# A nanobody against the ribonuclease P protein of Buchnera aphidicola

The protein component of ribonuclease P from Buchnera aphidicola poses a mixed chemical problem. The site in question consists largely of loops, where aromatic and aliphatic side chains lie among charged residues and backbone groups. A binder must cover the nonpolar surfaces without depriving the polar groups of hydrogen-bond partners. All effects described here, like the structures behind them, are predictions that draw on no binding measurements.

The target sequence, which may be one domain of the protein, is: MNKNYFFSKKLRLLNYVDINKVYKNHSFFRIKAFQMIILSRLSYLEYPRLCINISKKYIKLSCDRNRIKRLVRESFRKLQYDLIKMDYIILFTSNISNISNIILNRNLGNLWNYYVFPNY

The starting nanobody is: QVQLQESGGGLVQAGGSLRLSCAASGSTFSNYIFGWYRQAPGKQRELVAVIGGRLIQYADSVKGRFTISRDNAKNTVYLQMDSLRPEDTAVYYCNAIRRRGPPGDYWGQGTQVTVSS

Residues are numbered sequentially along each chain, without an antibody numbering scheme. Each candidate carries one edit to the nanobody and is compared with the baseline, the best design up to that point.

## CDR3 and CDR1 around target F117

With R99G, in CDR3, predicted affinity increases greatly. The arginine lies against target F117, whereas glycine only grazes F117 and I84, and the binder's neighbouring R100 now settles against the F117 ring. Removing a long side chain may give the loop the room or flexibility to place R100 there. The edit is carried forward into the baseline.

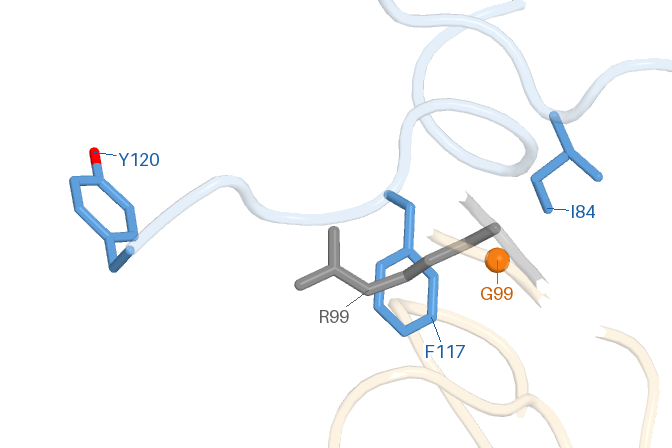
R99G is shown with target I84, F117 and Y120, with the old side chain in gray, the new one in orange and target residues in blue. The close-ups each come from a single predicted structure, whose polar contacts are dashed; the text follows the consensus of the predictions, so the two can differ.

The CDR1 edit N31G is predicted to bind more weakly. Both asparagine and glycine make only marginal contact with target F117, and binder R100 gains a hydrogen bond to the F117 backbone. These contacts do not explain the decline.

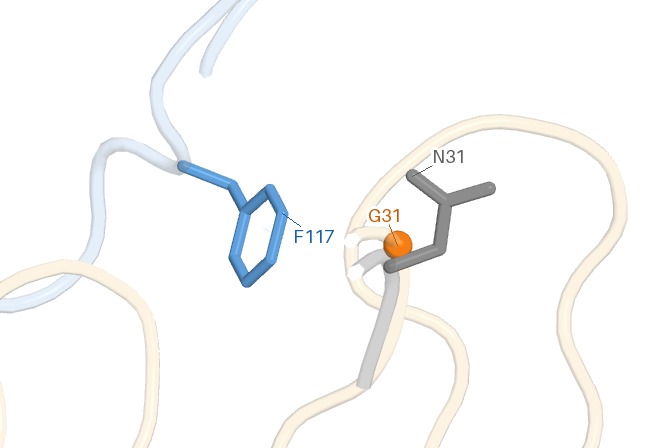
N31G is shown with target F117.

## CDR3 along target L42 to E46 and K85

G101W sends computed binding sharply down. Glycine forms a backbone hydrogen bond with target K85, which tryptophan gives up to lie against target L45 and E46. Binder I97 gains target L42, but binder Y37, L55 and P103 lose their links to target S27, Y114 and E46, respectively. The bulky ring probably disturbs the fit well beyond its own position.

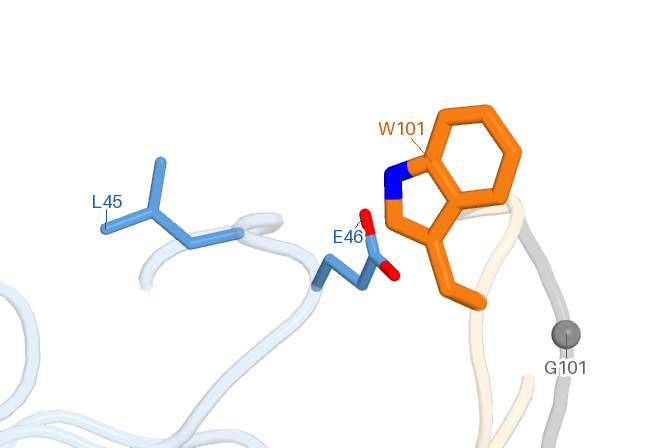
G101W is shown with target L45 and E46, the old binder superimposed on the new pose.

Predicted affinity decreases with D105S, further along CDR3. Aspartate rests against target L42 and Y44 and hydrogen-bonds to Y44, while the shorter serine scarcely reaches either. Binder P103 also loses target K85. A new hydrogen bond from binder Q57 to the target R30 backbone, and contact between binder I97 and target L42, apparently cannot replace the carboxylate's fit beside the tyrosine.

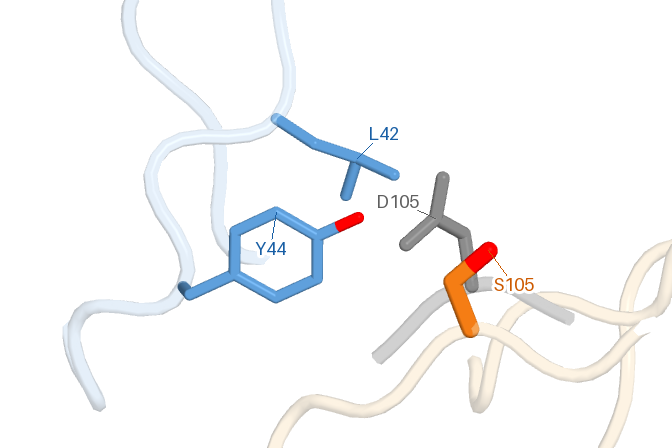
D105S is shown with target L42 and Y44.

## CDR2 beside target F29

The candidate carrying Q57V is predicted to bind much more weakly. Valine keeps glutamine's contact with target F29, but its neighbours rearrange: binder L55 trades target F28 for F29, and binder A59 loses F29. The bond between binder G101 and target K85 also disappears. A branched, nonpolar residue may suit this spot poorly, despite the adjacent aromatic ring.

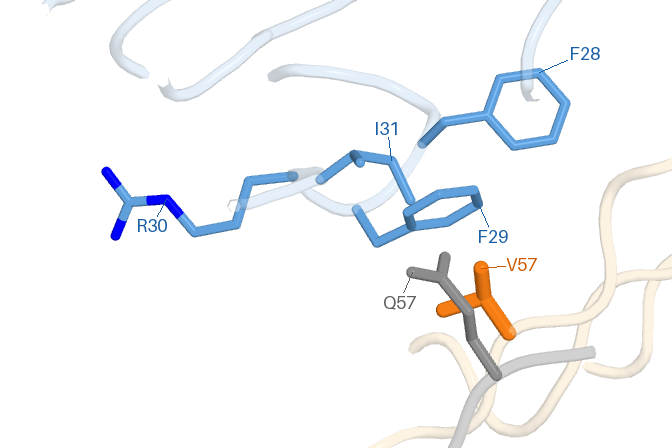
Q57V is shown with target F28, F29, R30 and I31.

## The CDR3 turn at target Y44

Computed binding falls steeply with P103L. Proline touches target Y44, E46 and K85, whereas leucine retains only Y44. Binder I97 picks up target L42, but binder G101 loses its hydrogen bond to target K85. Proline restricts the backbone, and that restraint plausibly holds the turn in a useful shape.

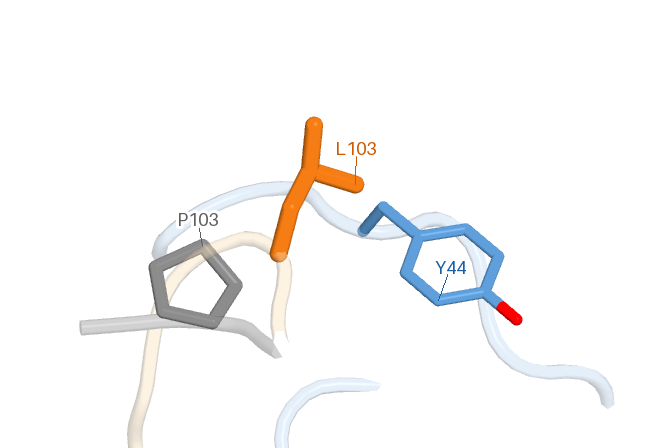
P103L is shown with target Y44, the old binder superimposed on the new pose.

Next door, G104K lowers predicted affinity. Glycine brushes target L42 and Y44, but lysine finds no lasting partner. Again binder I97 gains target L42 while the G101 bond to target K85 is lost. The turn may depend on backbone angles that glycine adopts more easily.

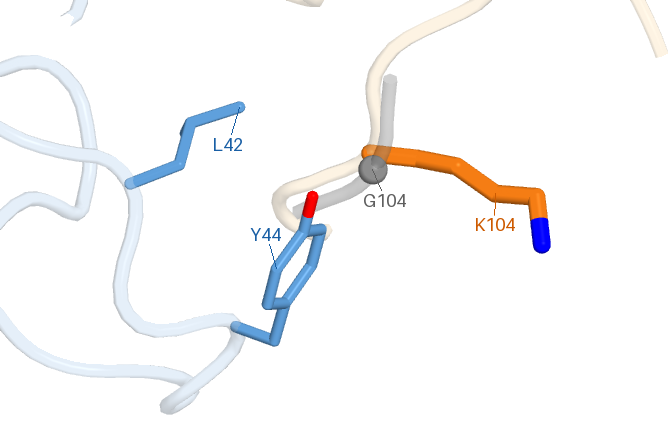
G104K is shown with target L42 and Y44.

## CDR1 and CDR2 at the target's phenylalanines

For I33L, in CDR1, computed binding goes down. Isoleucine spans target F28, I84 and F117, and leucine lets go of F28. Binder Q57 gains a hydrogen bond to the target R30 backbone, but binder Y37 and L55 lose target S27 and Y114. Since the two side chains are isomers, the position of the branch seems to matter.

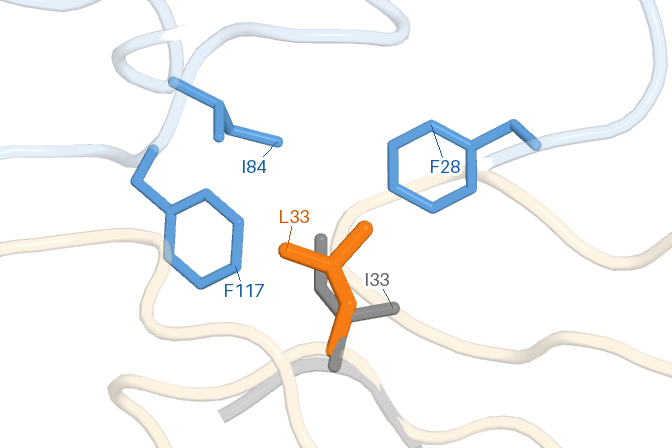
I33L is shown with target F28, I84 and F117.

For Y58R, in CDR2, computed binding goes up. Tyrosine and arginine alike only skim target F29, and no contact changes elsewhere, so the contacts leave the gain unexplained. Y58R joins R99G in the baseline.

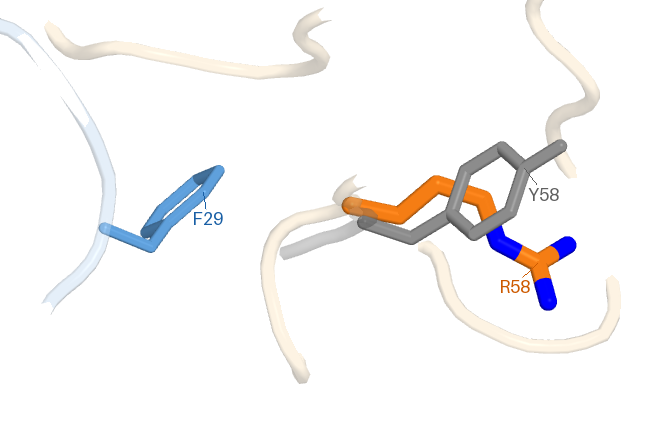
Y58R is shown with target F29.

A large decrease in predicted affinity follows I33T. Threonine keeps target F117 but loses isoleucine's contacts with F28 and I84, and the pose shifts. Binder R100 gains contact and a hydrogen bond with target N119, while binder R54 parts from target V116 and P118. Threonine branches as isoleucine does but is smaller and polar, so together with the leucine result this suggests a need for both shape and nonpolar bulk.

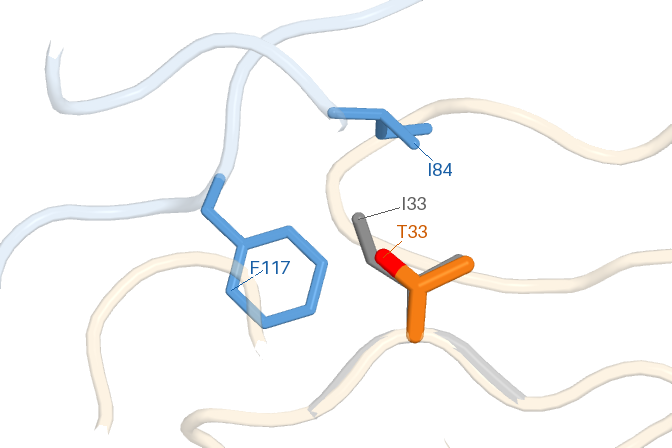
I33T is shown with target I84 and F117, the old binder superimposed on the new pose.

## The target's C-terminal segment and the loops that face it

The G52A candidate, edited in CDR2, is predicted to bind far more weakly. Glycine makes only glancing contact with target F117, yet with alanine the binder cannot be placed reliably. No new contacts can therefore be interpreted, although even a methyl group may crowd this position or strain the loop.

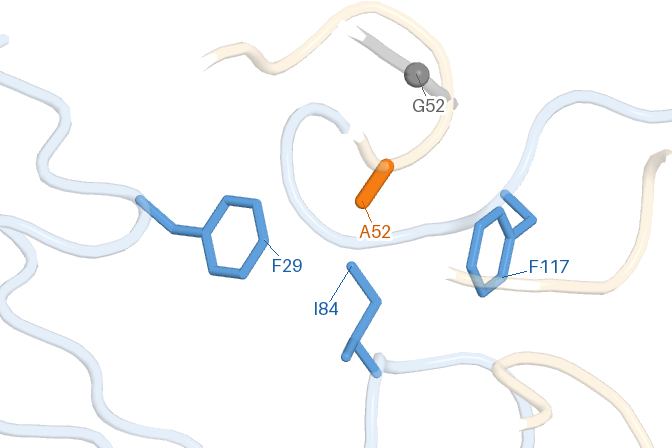
G52A is shown with target F29, I84 and F117.

R54L, also in CDR2, reduces predicted affinity greatly. Arginine runs along target N113, Y114 and P118 and hydrogen-bonds to the V116 backbone. Leucine reaches only N113. The likely cause is the loss of both length and a polar tip that can donate to a backbone carbonyl.

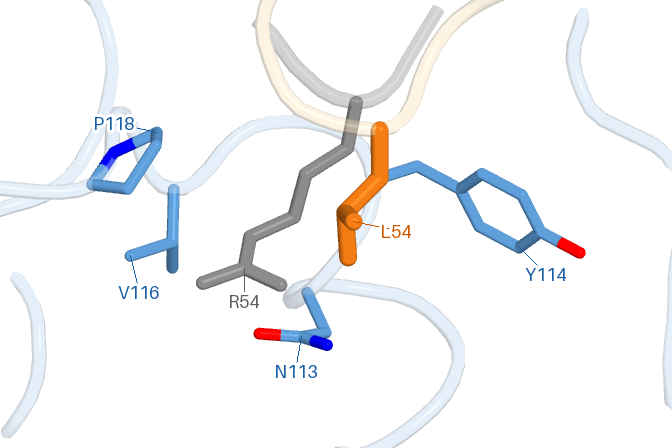
R54L is shown with target N113, Y114, V116 and P118.

With G52F, computed binding drops heavily. Glycine's light touch on target F117 again gives way to a pose too uncertain to read. That a small and a large side chain fare alike suggests that position 52 needs glycine itself, for space or for backbone freedom.

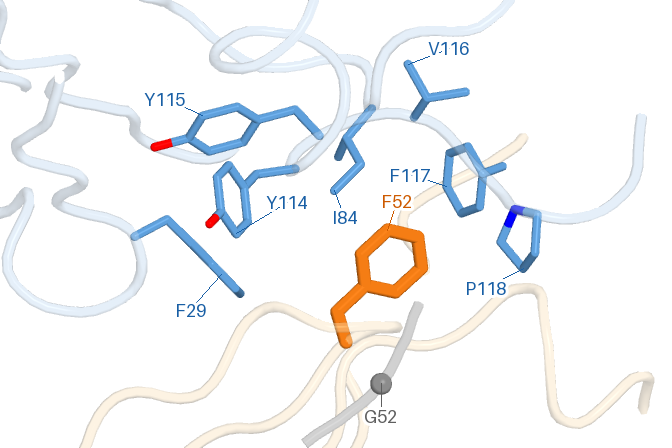
G52F is shown with target F29, I84, Y114, Y115, V116, F117 and P118.

In CDR1, N31D is expected to bind much more weakly. Aspartate, like asparagine, hardly meets target F117, and the only loss is between binder R54 and target P118. This does little to explain so large an effect. Asparagine is preferred to both glycine and aspartate, perhaps because its neutral amide supports the local loop structure.

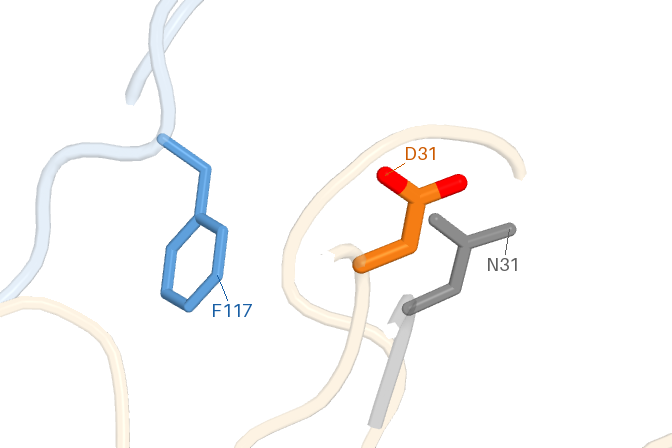
N31D is shown with target F117.

Predicted affinity decreases sharply with R100Y, in CDR3. Arginine lies against target F117 and hydrogen-bonds to the P118 backbone, whereas tyrosine turns to target K85. Binder L55 gains a backbone hydrogen bond with target Y114 and binder I97 gains target L42, but binder R54 loses target V116 and P118, and binder L47 loses target F28. The arginines at 54 and 100 may hold the C-terminal segment cooperatively.

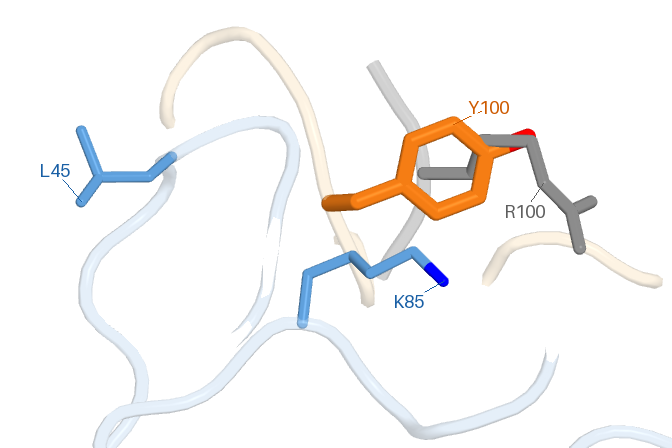
R100Y is shown with target L45 and K85, the old binder superimposed on the new pose.

## The flanks at target Y44 and Y114

P103L, now made on the baseline containing Y58R, again brings a large fall in computed binding. This time leucine keeps target Y44 and E46 and exchanges K85 for L45. Binder D105 loses target L42, and binder R54 loses its bond to the target V116 backbone. The contacts lost differ between the two leucine candidates, which points to loop geometry as proline's likely contribution.

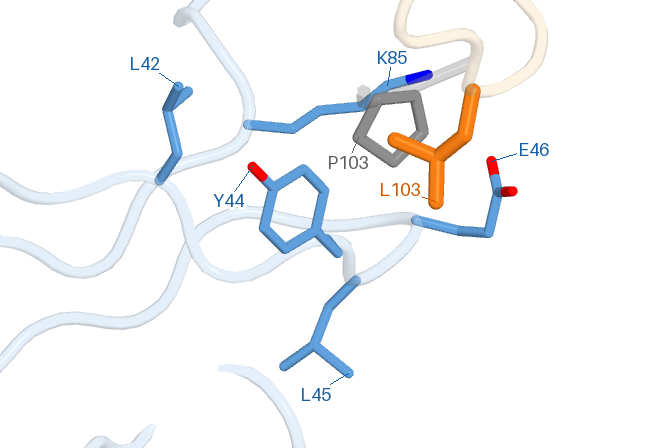
P103L is shown with target L42, Y44, L45, E46 and K85.

The CDR2 edit L55W leaves the nanobody predicted to bind far more weakly. Leucine bridges target F28 and Y114. Tryptophan stays on Y114 and hydrogen-bonds to its backbone, but abandons F28. Binder V50 gains target F29 and binder R100 bonds to target N119, yet binder R54 loses target N113 and V116, and binder Q57 loses its bond to the target F29 backbone. The larger ring seems to displace its neighbours.

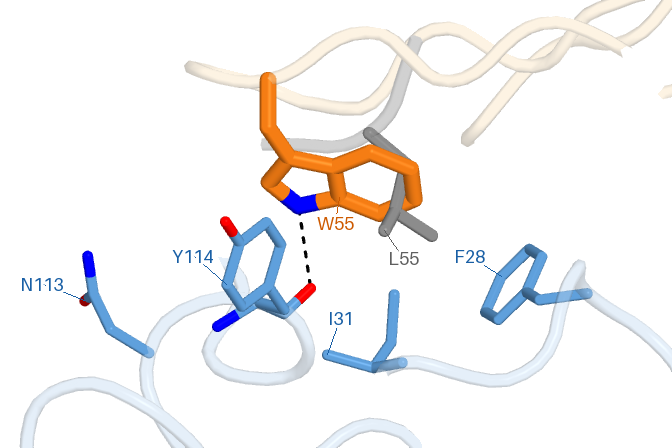
L55W is shown with target F28, I31, N113 and Y114.

## What the target asks of a binder

The best design overall carries R99G and Y58R. It is predicted to bind far more tightly than the starting nanobody, and its interface is modelled with confidence.

Its sequence is: QVQLQESGGGLVQAGGSLRLSCAASGSTFSNYIFGWYRQAPGKQRELVAVIGGRLIQRADSVKGRFTISRDNAKNTVYLQMDSLRPEDTAVYYCNAIRGRGPPGDYWGQGTQVTVSS

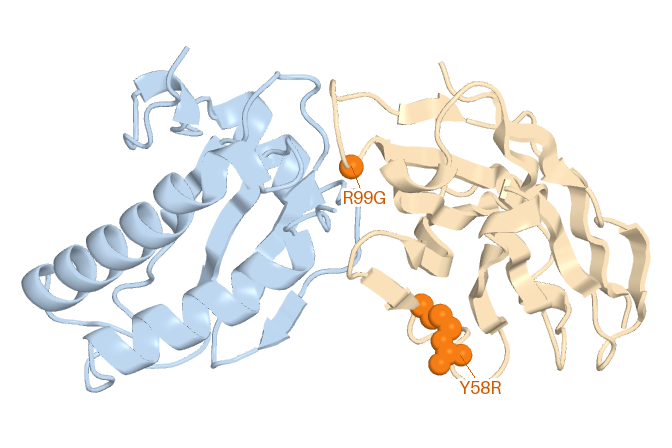
The final complex is shown with the target in pale blue, the binder in pale orange and the side chains that differ from the start as orange spheres.

The predictions favor medium-sized aliphatic side chains over the target's aromatic residues. Binder I33 spans target F28, I84 and F117, and binder L55 bridges target F28 and Y114. Binder L47, V50 and I97 also cover target F28, although these positions are untested.

Around this core, they favor polar groups that reach the target backbone: binder R54 to V116, binder R100 to P118 and binder Q57 to F29. The untested framework residue Y37 does the same at target S27. CDR3 fares best with G101 bonded to target K85, P103 shaping the turn, and D105 bonded to target Y44.

The predictions also favor glycine at binder positions 52, 99 and 104, asparagine at 31 and arginine at 58, all with little direct contact. They argue against adding a side chain at 52, 101 or 104, enlarging L55, reshaping I33, or exchanging the hydrogen-bonding side chains at 54, 57 and 100 for more hydrophobic ones.